Student: The target is a DUF2283 domain-containing protein from Pseudomonas aeruginosa: MAVMGVVCGYHASLPRYAVRTDDGFAIVDVLVGELRIGDSVRGPLENNGMAVLINRTTGELVEVAVEAVHASQDAAESLLRRK

The starting design is an antibody Fv, numbered sequentially along each chain: VH: QVQLVQSGAEVKKPGSSVKVSCKASGGSLDDSIIGWVRQAPGQGLEWVGSVIWDYGTTNYARKFQGRVTITADKSSNIAYMELTSLRFEDTAVYYCARGSAFYFRYEGVISSSAMDVWGQGTTVTVSS VL: QSALTQPPSASGSPGQSVTISCTGTYNDDGYLDAVSWYQQHAGKVPKLMIFEVSERASGVPDRFSGSKSGNTASLTVSGLQAEDEADYYCSSFKPGSGYLVFGGGTKLTVL

Here is the predicted structure of the unmutated complex.
Amino acid sequence: MAVMGVVCGYHASLPRYAVRTDDGFAIVDVLVGELRIGDSVRGPLENNGMAVLINRTTGELVEVAVEAVHASQDAAESLLRRK
Amino acid sequence: QVQLVQSGAEVKKPGSSVKVSCKASGGSLDDSIIGWVRQAPGQGLEWVGSVIWDYGTTNYARKFQGRVTITADKSSNIAYMELTSLRFEDTAVYYCARGSAFYFRYEGVISSSAMDVWGQGTTVTVSS
Amino acid sequence: QSALTQPPSASGSPGQSVTISCTGTYNDDGYLDAVSWYQQHAGKVPKLMIFEVSERASGVPDRFSGSKSGNTASLTVSGLQAEDEADYYCSSFKPGSGYLVFGGGTKLTVL
Repeated sequence: MAVMGVVCGYHASLPRYAVRTDDGFAIVDVLVGELRIGDSVRGPLENNGMAVLINRTTGELVEVAVEAVHASQDAAESLLRRK
Repeated sequence: QVQLVQSGAEVKKPGSSVKVSCKASGGSLDDSIIGWVRQAPGQGLEWVGSVIWDYGTTNYARKFQGRVTITADKSSNIAYMELTSLRFEDTAVYYCARGSAFYFRYEGVISSSAMDVWGQGTTVTVSS
Repeated sequence: QSALTQPPSASGSPGQSVTISCTGTYNDDGYLDAVSWYQQHAGKVPKLMIFEVSERASGVPDRFSGSKSGNTASLTVSGLQAEDEADYYCSSFKPGSGYLVFGGGTKLTVL
């Protein structure tokens, strides 16, 4: 199921990003492509696993591993910093 | 609030090495990135490299690759930068600086990777 | 030979606005991403003013503002005051890679 989201966080040296959706936060690891703060994305952010997102801001596809979905603010922050 | 205190000034000969320490006090470096930035006399800021405190991952500026080693000693709460094969042009003030290892914004900034805490600087003079 | 180009100097009179530019190249190290601005008074350590292009650091007055258009970031200092006389450095931080680059710096003089 595809949802819309906005990139709102990153890890400094891991390709890990937080995406805000209507139902909380998703945490993704980027495998191929780029995400930047403020980018609008669309894709299967309701299940963990491998996914392809559309970066609607750049028009490019982004391959990710979805590590968490529906996270609270506190959970998203914790997951971003997790080693 | 965390504070960074650096080791004292060093005078070194060309070809030798220097190891500068950066000790954190008054707070934790958990979830921090510690960067090293130098400034030669009359010159601008130059990034040397960084270490992610929690897991020791390093990144070095290309011009220093092979000559610099940055480490984090969690037991002592000290980060180190060692620069080898010193040259006259390595004469500079060397700063350590801390930022968060992640950025997160939701209804305001929760965390920032920018360098918001700086050590006092360590002058390294390379002279024959 | 910084990957980020700043004018070497800028000036203004008290009460005026001054804008300092920071232009990246489109090569590997020169594109702008997480842009910050640092202020350094003579003989002092740098101080973070702006991060993530436009976010003010704690305690920084709102007369300091940042923006980005294309591969050029700008720091604007409005209501210029004598204590604003300092060197200003932009930086770009590359999430994921962990690389950081500084601009060459701009000496701001208050006339």

How does it sit?

Tutor: The structures and binding effects, however plausible, are computed rather than measured. CDR-H3 runs along the target's strand, with VH Ala101, Tyr103 and Arg105 making backbone hydrogen bonds to Ala12, Tyr10 and Cys8. VH Phe104 nestles between the target's sheet and helix, VH Asp31 forms a salt bridge with Arg81, and VL meets Tyr10, Ala12 and Arg36.

Student: The first trial is VH Phe102Tyr. What happens?

Tutor: The phenylalanine rests against the target's helical Glu77 and Arg81. With tyrosine, predicted affinity is much higher, and this becomes the best design so far. The ring keeps both contacts and adds a hydrogen bond to Glu77, so the hydroxyl probably suits this charged surface.

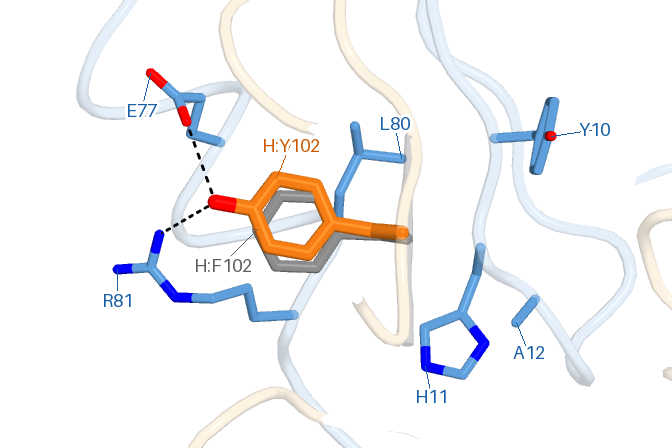
VH Phe102Tyr near Glu77 and Arg81, with the old side chain gray, the new one orange and target residues blue. Dashes in these pictures mark polar contacts in a single prediction; the text goes by what most predictions agree on, which may be fewer bonds.

Student: What about VH Ala101Glu on that design?

Tutor: Alanine bonds to the target's Ala12 backbone. Predicted binding is essentially unchanged, so alanine stays. Glutamate makes the same bond and adds no contact.

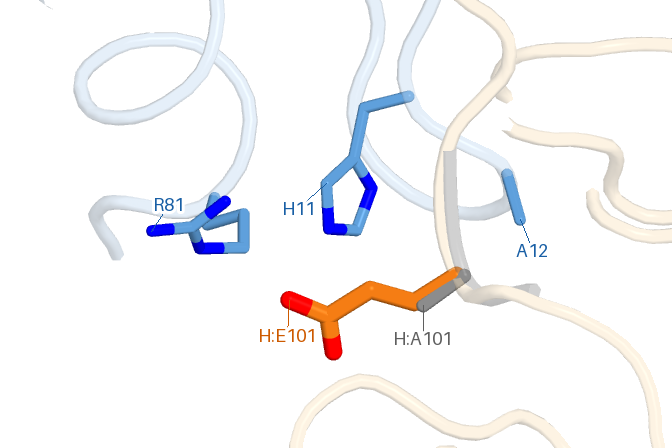
VH Ala101Glu beside the target's His11, Ala12 and Arg81.

Student: And VH Tyr106His with VL Ser97Gly and Gly98Asp?

Tutor: Tyr106 lies against the target's Arg20, Phe25 and Gln73; Ser97 grazes Ala12, and Gly98 bonds to its backbone. The variant badly underperforms in silico and is dropped. No reliable binding arrangement emerges, and the three substitutions can't be separated.

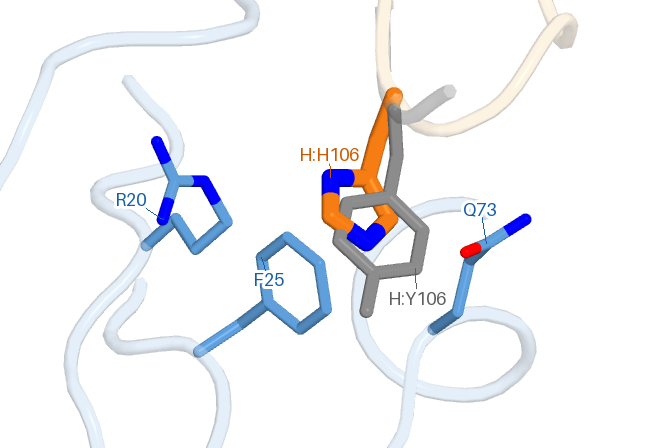
VH Tyr106His near the target's Arg20, Phe25 and Gln73.

Student: How does VH Arg105Lys fare?

Tutor: Arginine pairs with the target's Cys8 backbone. Predicted binding is about the same, and arginine is retained. Lysine preserves that bond, which needs no particular side chain, while VH Tyr103 picks up contact with Cys8.

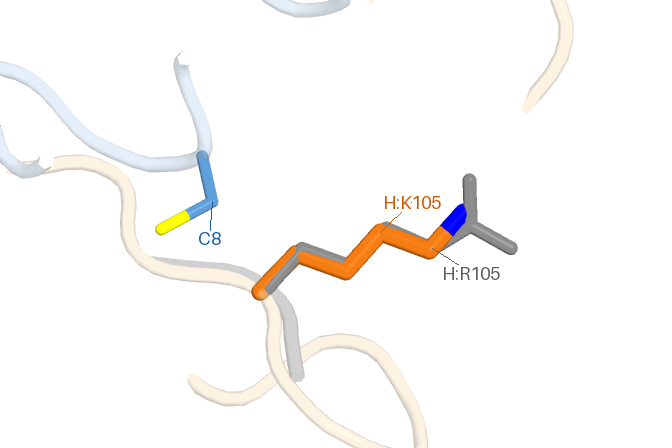
VH Arg105Lys beside the target's Cys8.

Student: Next come VH Phe104Leu, Arg105Gly and Ser113Gly.

Tutor: Phe104 touches the target's Ala18, Phe25, Gln73, Ala76, Glu77 and Leu80; Arg105 bonds to Cys8, and Ser113 to Tyr10. Predicted affinity decreases sharply, so none is kept. The model finds no dependable pose. A smaller anchor and a floppier loop could both contribute.

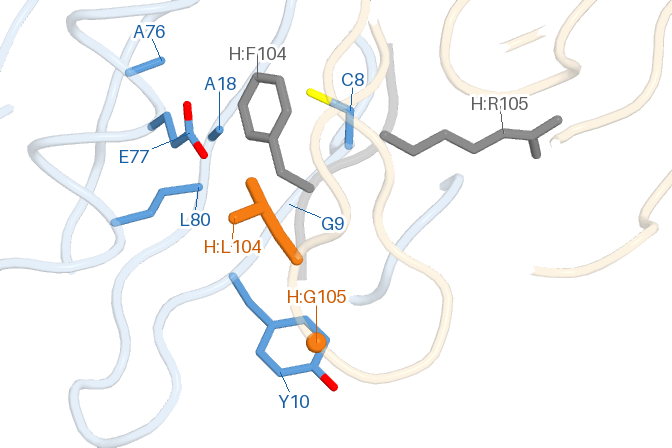
VH Phe104Leu and Arg105Gly near the target's Cys8, Ala18 and Leu80.

Student: What does VH Tyr103Ile do?

Tutor: Tyrosine pairs with the backbone of the target's Tyr10 and leans on Tyr10 and Ile37. Predicted affinity is far lower, and tyrosine stays. Isoleucine keeps the Tyr10 contacts but misses Ile37. VH Ser113 and VL Glu52 lose interactions with Tyr10, and VH Tyr106 leaves Gln73. Branching so near the backbone may disturb how the loop settles.

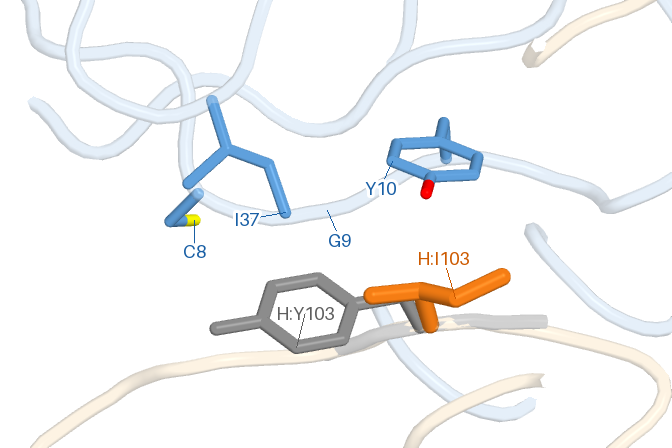
VH Tyr103Ile beside the target's Tyr10 and Ile37.

Student: And VH Asp31Lys, Thr57Leu and Tyr102Phe together?

Tutor: Asp31 holds the salt bridge to the target's Arg81, Thr57 brushes Ser13, and Tyr102 bonds to Glu77. Predicted binding is greatly reduced, and the set is discarded. The pose is uncertain. Reverting position 102 gives up a known computed gain, and lysine may also repel Arg81.

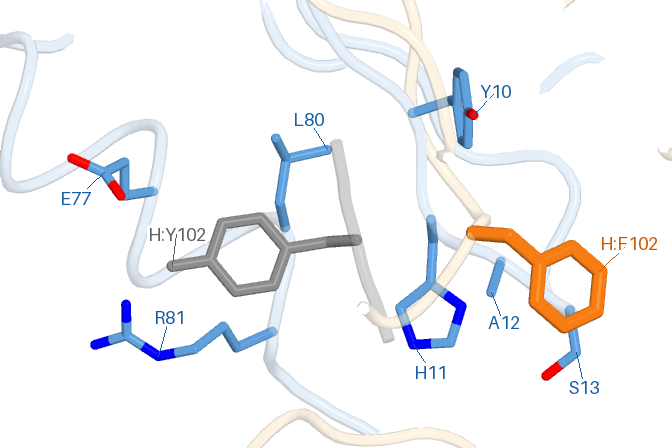
VH Tyr102Phe, laid onto the earlier design's pose, near the target's Glu77 and Arg81.

Student: How about VH Tyr55Glu with VL Phe93Trp and Gly98His?

Tutor: Tyr55 bonds to the target's backbone from Arg81 to Lys83, Phe93 touches Tyr10 and Ala12, and Gly98 bonds to Ala12. This variant underperforms in silico and isn't adopted. Glutamate merely touches Lys83, tryptophan loses Tyr10, and both VL Gly96 and His98 lose backbone bonds to Ala12. Any of these losses might be responsible.

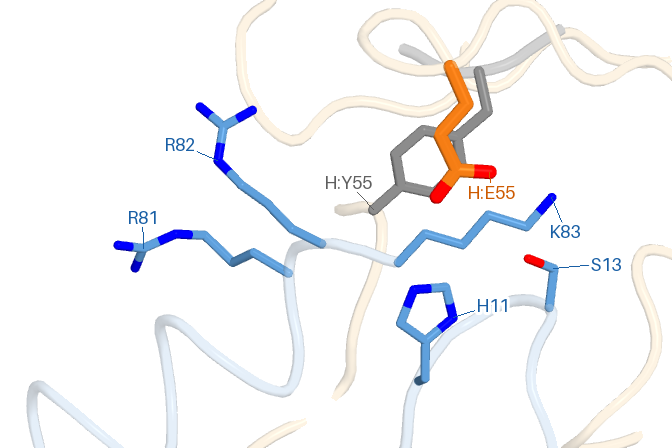
VH Tyr55Glu near the target's Arg81, Arg82 and Lys83.

Student: Then VH Asn59Tyr and Tyr103Asp, plus VL Ser97Arg?

Tutor: Asn59 and Ser97 only skim the target's Ser13 and Ala12, respectively, while Tyr103 meets Tyr10 and Ile37. Predicted affinity falls steeply, leaving the best design so far in place. No trustworthy pose results. A charge beside Ile37 may be costly, though the bulkier substitutions are suspects too.

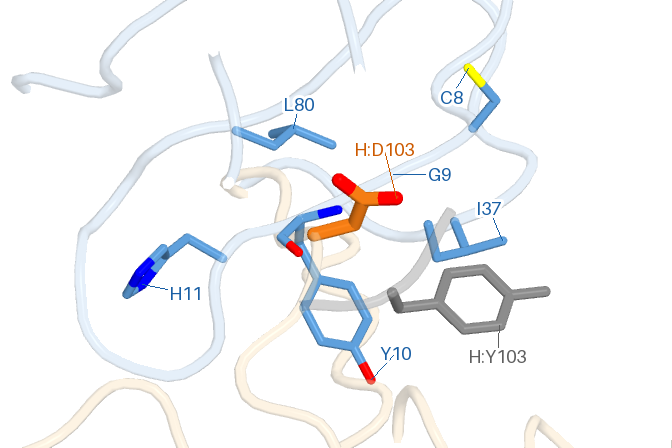
VH Tyr103Asp, laid onto the earlier design's pose, near the target's Tyr10 and Ile37.

Student: What about VH Ala101Glu and Tyr103Phe with VL Phe93His?

Tutor: Ala101 bonds to the target's Ala12, Tyr103 lies on Tyr10 and Ile37, and Phe93 touches Tyr10 and Ala12. Predicted affinity increases, and all three are carried forward. Glu101 now hydrogen-bonds to His11 and touches Arg81, Phe103 keeps the tyrosine's contacts, and His93 bonds to Ala12's backbone, although VH Ser113 loses its Tyr10 bond. The new polar contacts may help, but Ala101Glu alone was neutral, and no single substitution can take the credit.

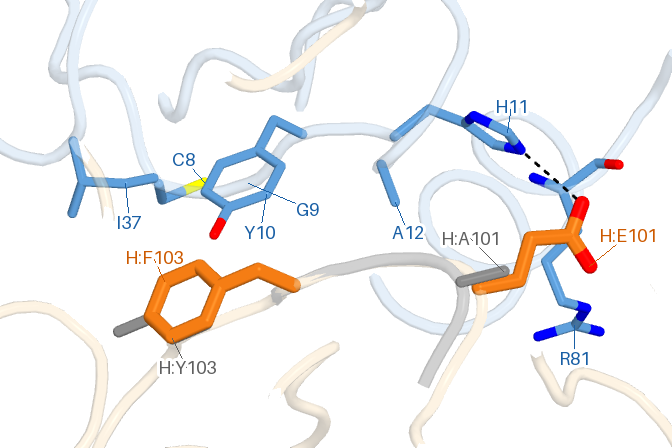
VH Tyr103Phe and Ala101Glu near the target's Tyr10, His11, Ile37 and Arg81.

Student: From there, VH Ser100Asp, Phe103Tyr and Phe104Leu?

Tutor: Ser100 has no lasting target contact, Phe103 meets Tyr10 and Ile37, and Phe104 fills the pocket between sheet and helix. Predicted binding is strongly reduced, so these are set aside. Asp100 makes no steady contact either, and Tyr103 matches phenylalanine's. Leu104 retains Cys8, Glu77 and Leu80 but loses Ala18, Phe25, Gln73 and Ala76. An underfilled pocket is the likeliest cause, though it isn't tested alone.

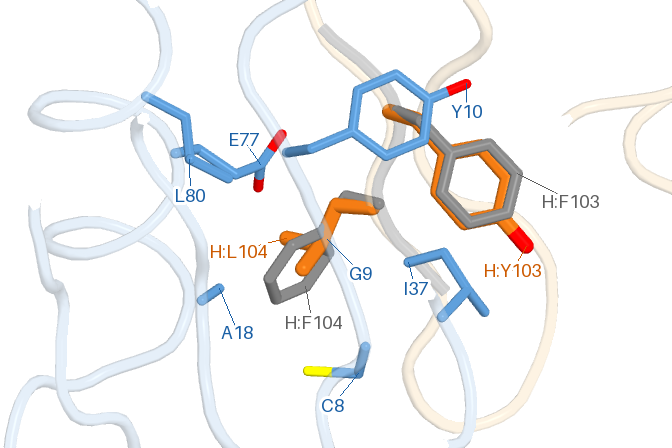
VH Phe104Leu and Phe103Tyr near the target's Tyr10, Ala18 and Leu80.

Student: And VH Tyr102Asp with VL Ser97Asp and Gly98Leu?

Tutor: Tyr102 now bonds to the target's Glu77 and Arg81 and touches Leu80. Ser97 grazes Ala12 and Ser13, and Gly98 bonds to Ala12. Predicted affinity is much lower, and nothing is kept. The complex has no convincing pose. Aspartate might repel Glu77, or leucine might strain CDR-L3.

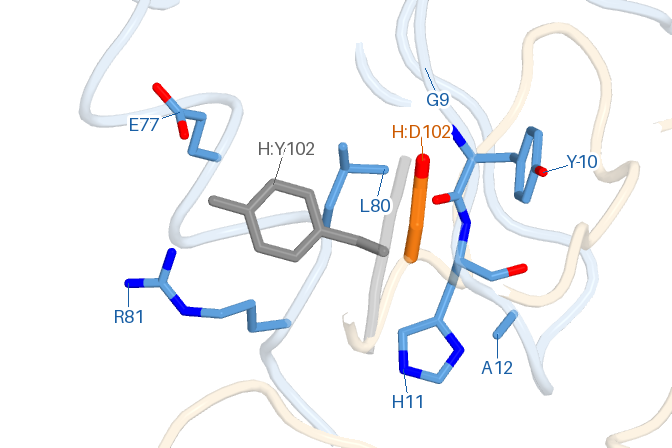
VH Tyr102Asp, laid onto the earlier design's pose, near the target's Glu77, Leu80 and Arg81.

Student: What of VH Glu101Tyr with VL Tyr31Ile and Leu32Asn?

Tutor: Glu101 bonds to the target's His11 and Ala12, Tyr31 bonds to Glu34 and Arg36, and Leu32 has no steady partner. The combination underperforms in silico by a wide margin and is dropped. Tyr101 loses the His11 bond and gains one to Arg81's backbone, which VH Tyr55 gives up. Neither new VL residue engages the target consistently. Lost polar contacts on either chain could explain the decline.

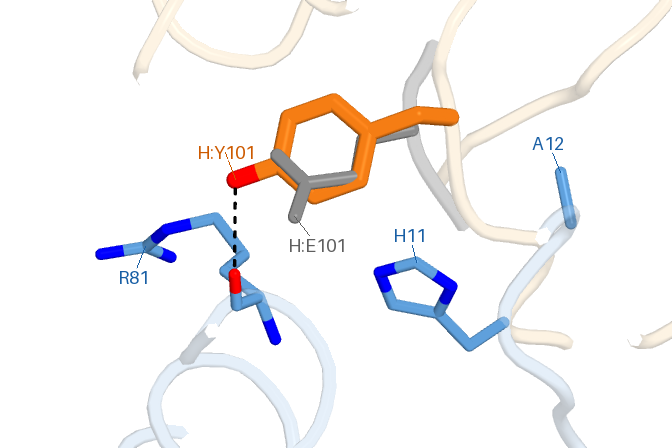
VH Glu101Tyr beside the target's His11, Ala12 and Arg81.

Student: How does VH Phe103Gly do?

Tutor: The ring lies on the target's Tyr10 and Ile37. Predicted binding is improved, giving a new best design so far. Glycine keeps only the backbone bond to Tyr10, but VH Ser113 now bonds to Tyr10 and VH Asn59 to Ser13. The ring is evidently dispensable here. Glycine may let the loop settle in a way branched isoleucine hinders.

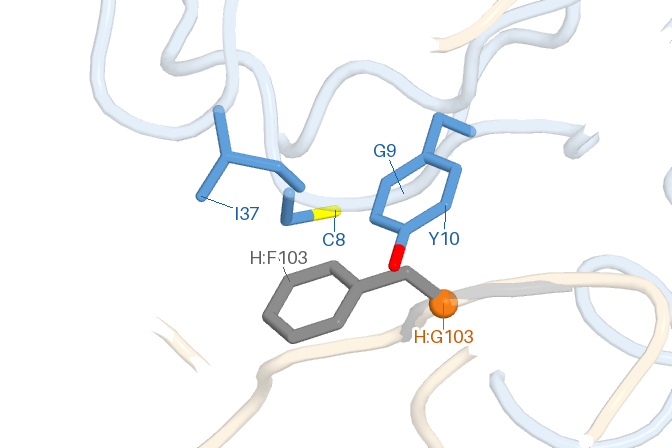
VH Phe103Gly beside the target's Tyr10 and Ile37.

Student: And VH Tyr106Arg?

Tutor: Tyrosine rests on the target's Arg20 and Phe25. Predicted affinity decreases greatly, so tyrosine remains. Arginine touches only Gln73, and VH Tyr102 loses its Arg81 bond. Probably a flat ring suits this patch, whereas a positive charge is repelled by Arg20.

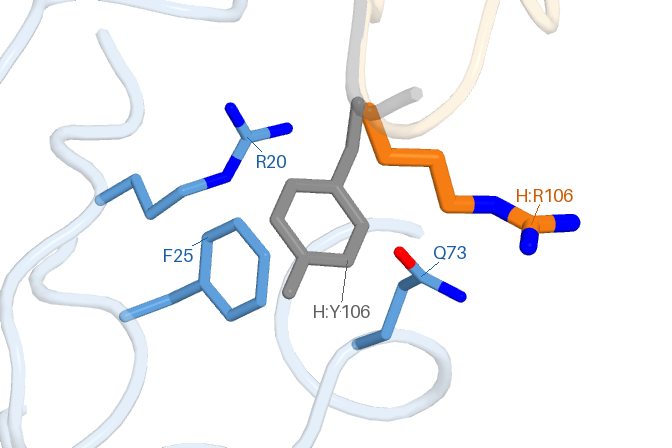
VH Tyr106Arg near the target's Arg20, Phe25 and Gln73.

Student: Which design comes out best overall?

Tutor: The one with VH Ala101Glu, Phe102Tyr and Tyr103Gly and VL Phe93His. Its predicted affinity is far higher than at the start, and its modelled interface is confident. Its sequence is: VH: QVQLVQSGAEVKKPGSSVKVSCKASGGSLDDSIIGWVRQAPGQGLEWVGSVIWDYGTTNYARKFQGRVTITADKSSNIAYMELTSLRFEDTAVYYCARGSEYGFRYEGVISSSAMDVWGQGTTVTVSS VL: QSALTQPPSASGSPGQSVTISCTGTYNDDGYLDAVSWYQQHAGKVPKLMIFEVSERASGVPDRFSGSKSGNTASLTVSGLQAEDEADYYCSSHKPGSGYLVFGGGTKLTVL

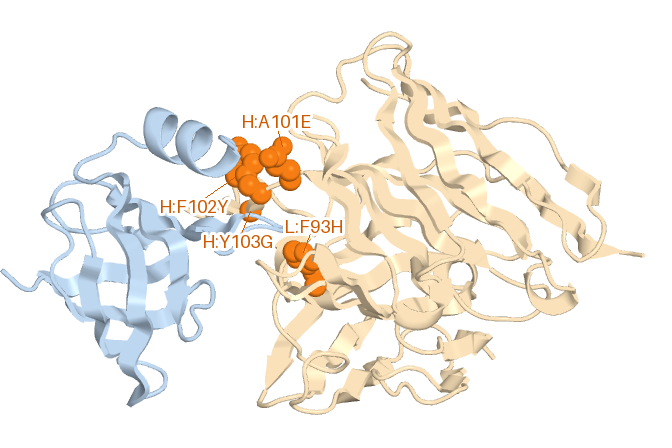
The whole final complex, with the target pale blue, the binder pale orange and side chains that differ from the start as orange spheres.

Student: So what does this target want from a binder?

Tutor: The predictions favor a CDR-H3 whose backbone pairs with the target's Cys8, Tyr10 and Ala12. VH 103 does well as glycine, and VH 105 accepts arginine or lysine. Aromatic side chains carry the packing: VH Tyr102 at Glu77 and Arg81, Phe104 between sheet and helix, and Tyr106 on Arg20 and Phe25. Polar partners surround them, including VH Asp31 at Arg81, VH Glu101 at His11 and VL His93 at Ala12, though their separate worth is unproven.

The predictions argue against isoleucine at VH 103 and arginine at VH 106. Less certainly, since these changes came in groups, they discourage shrinking VH Phe104, reversing the charge of VH Asp31, putting aspartate at VH 102 or 103, and replacing VL Gly98.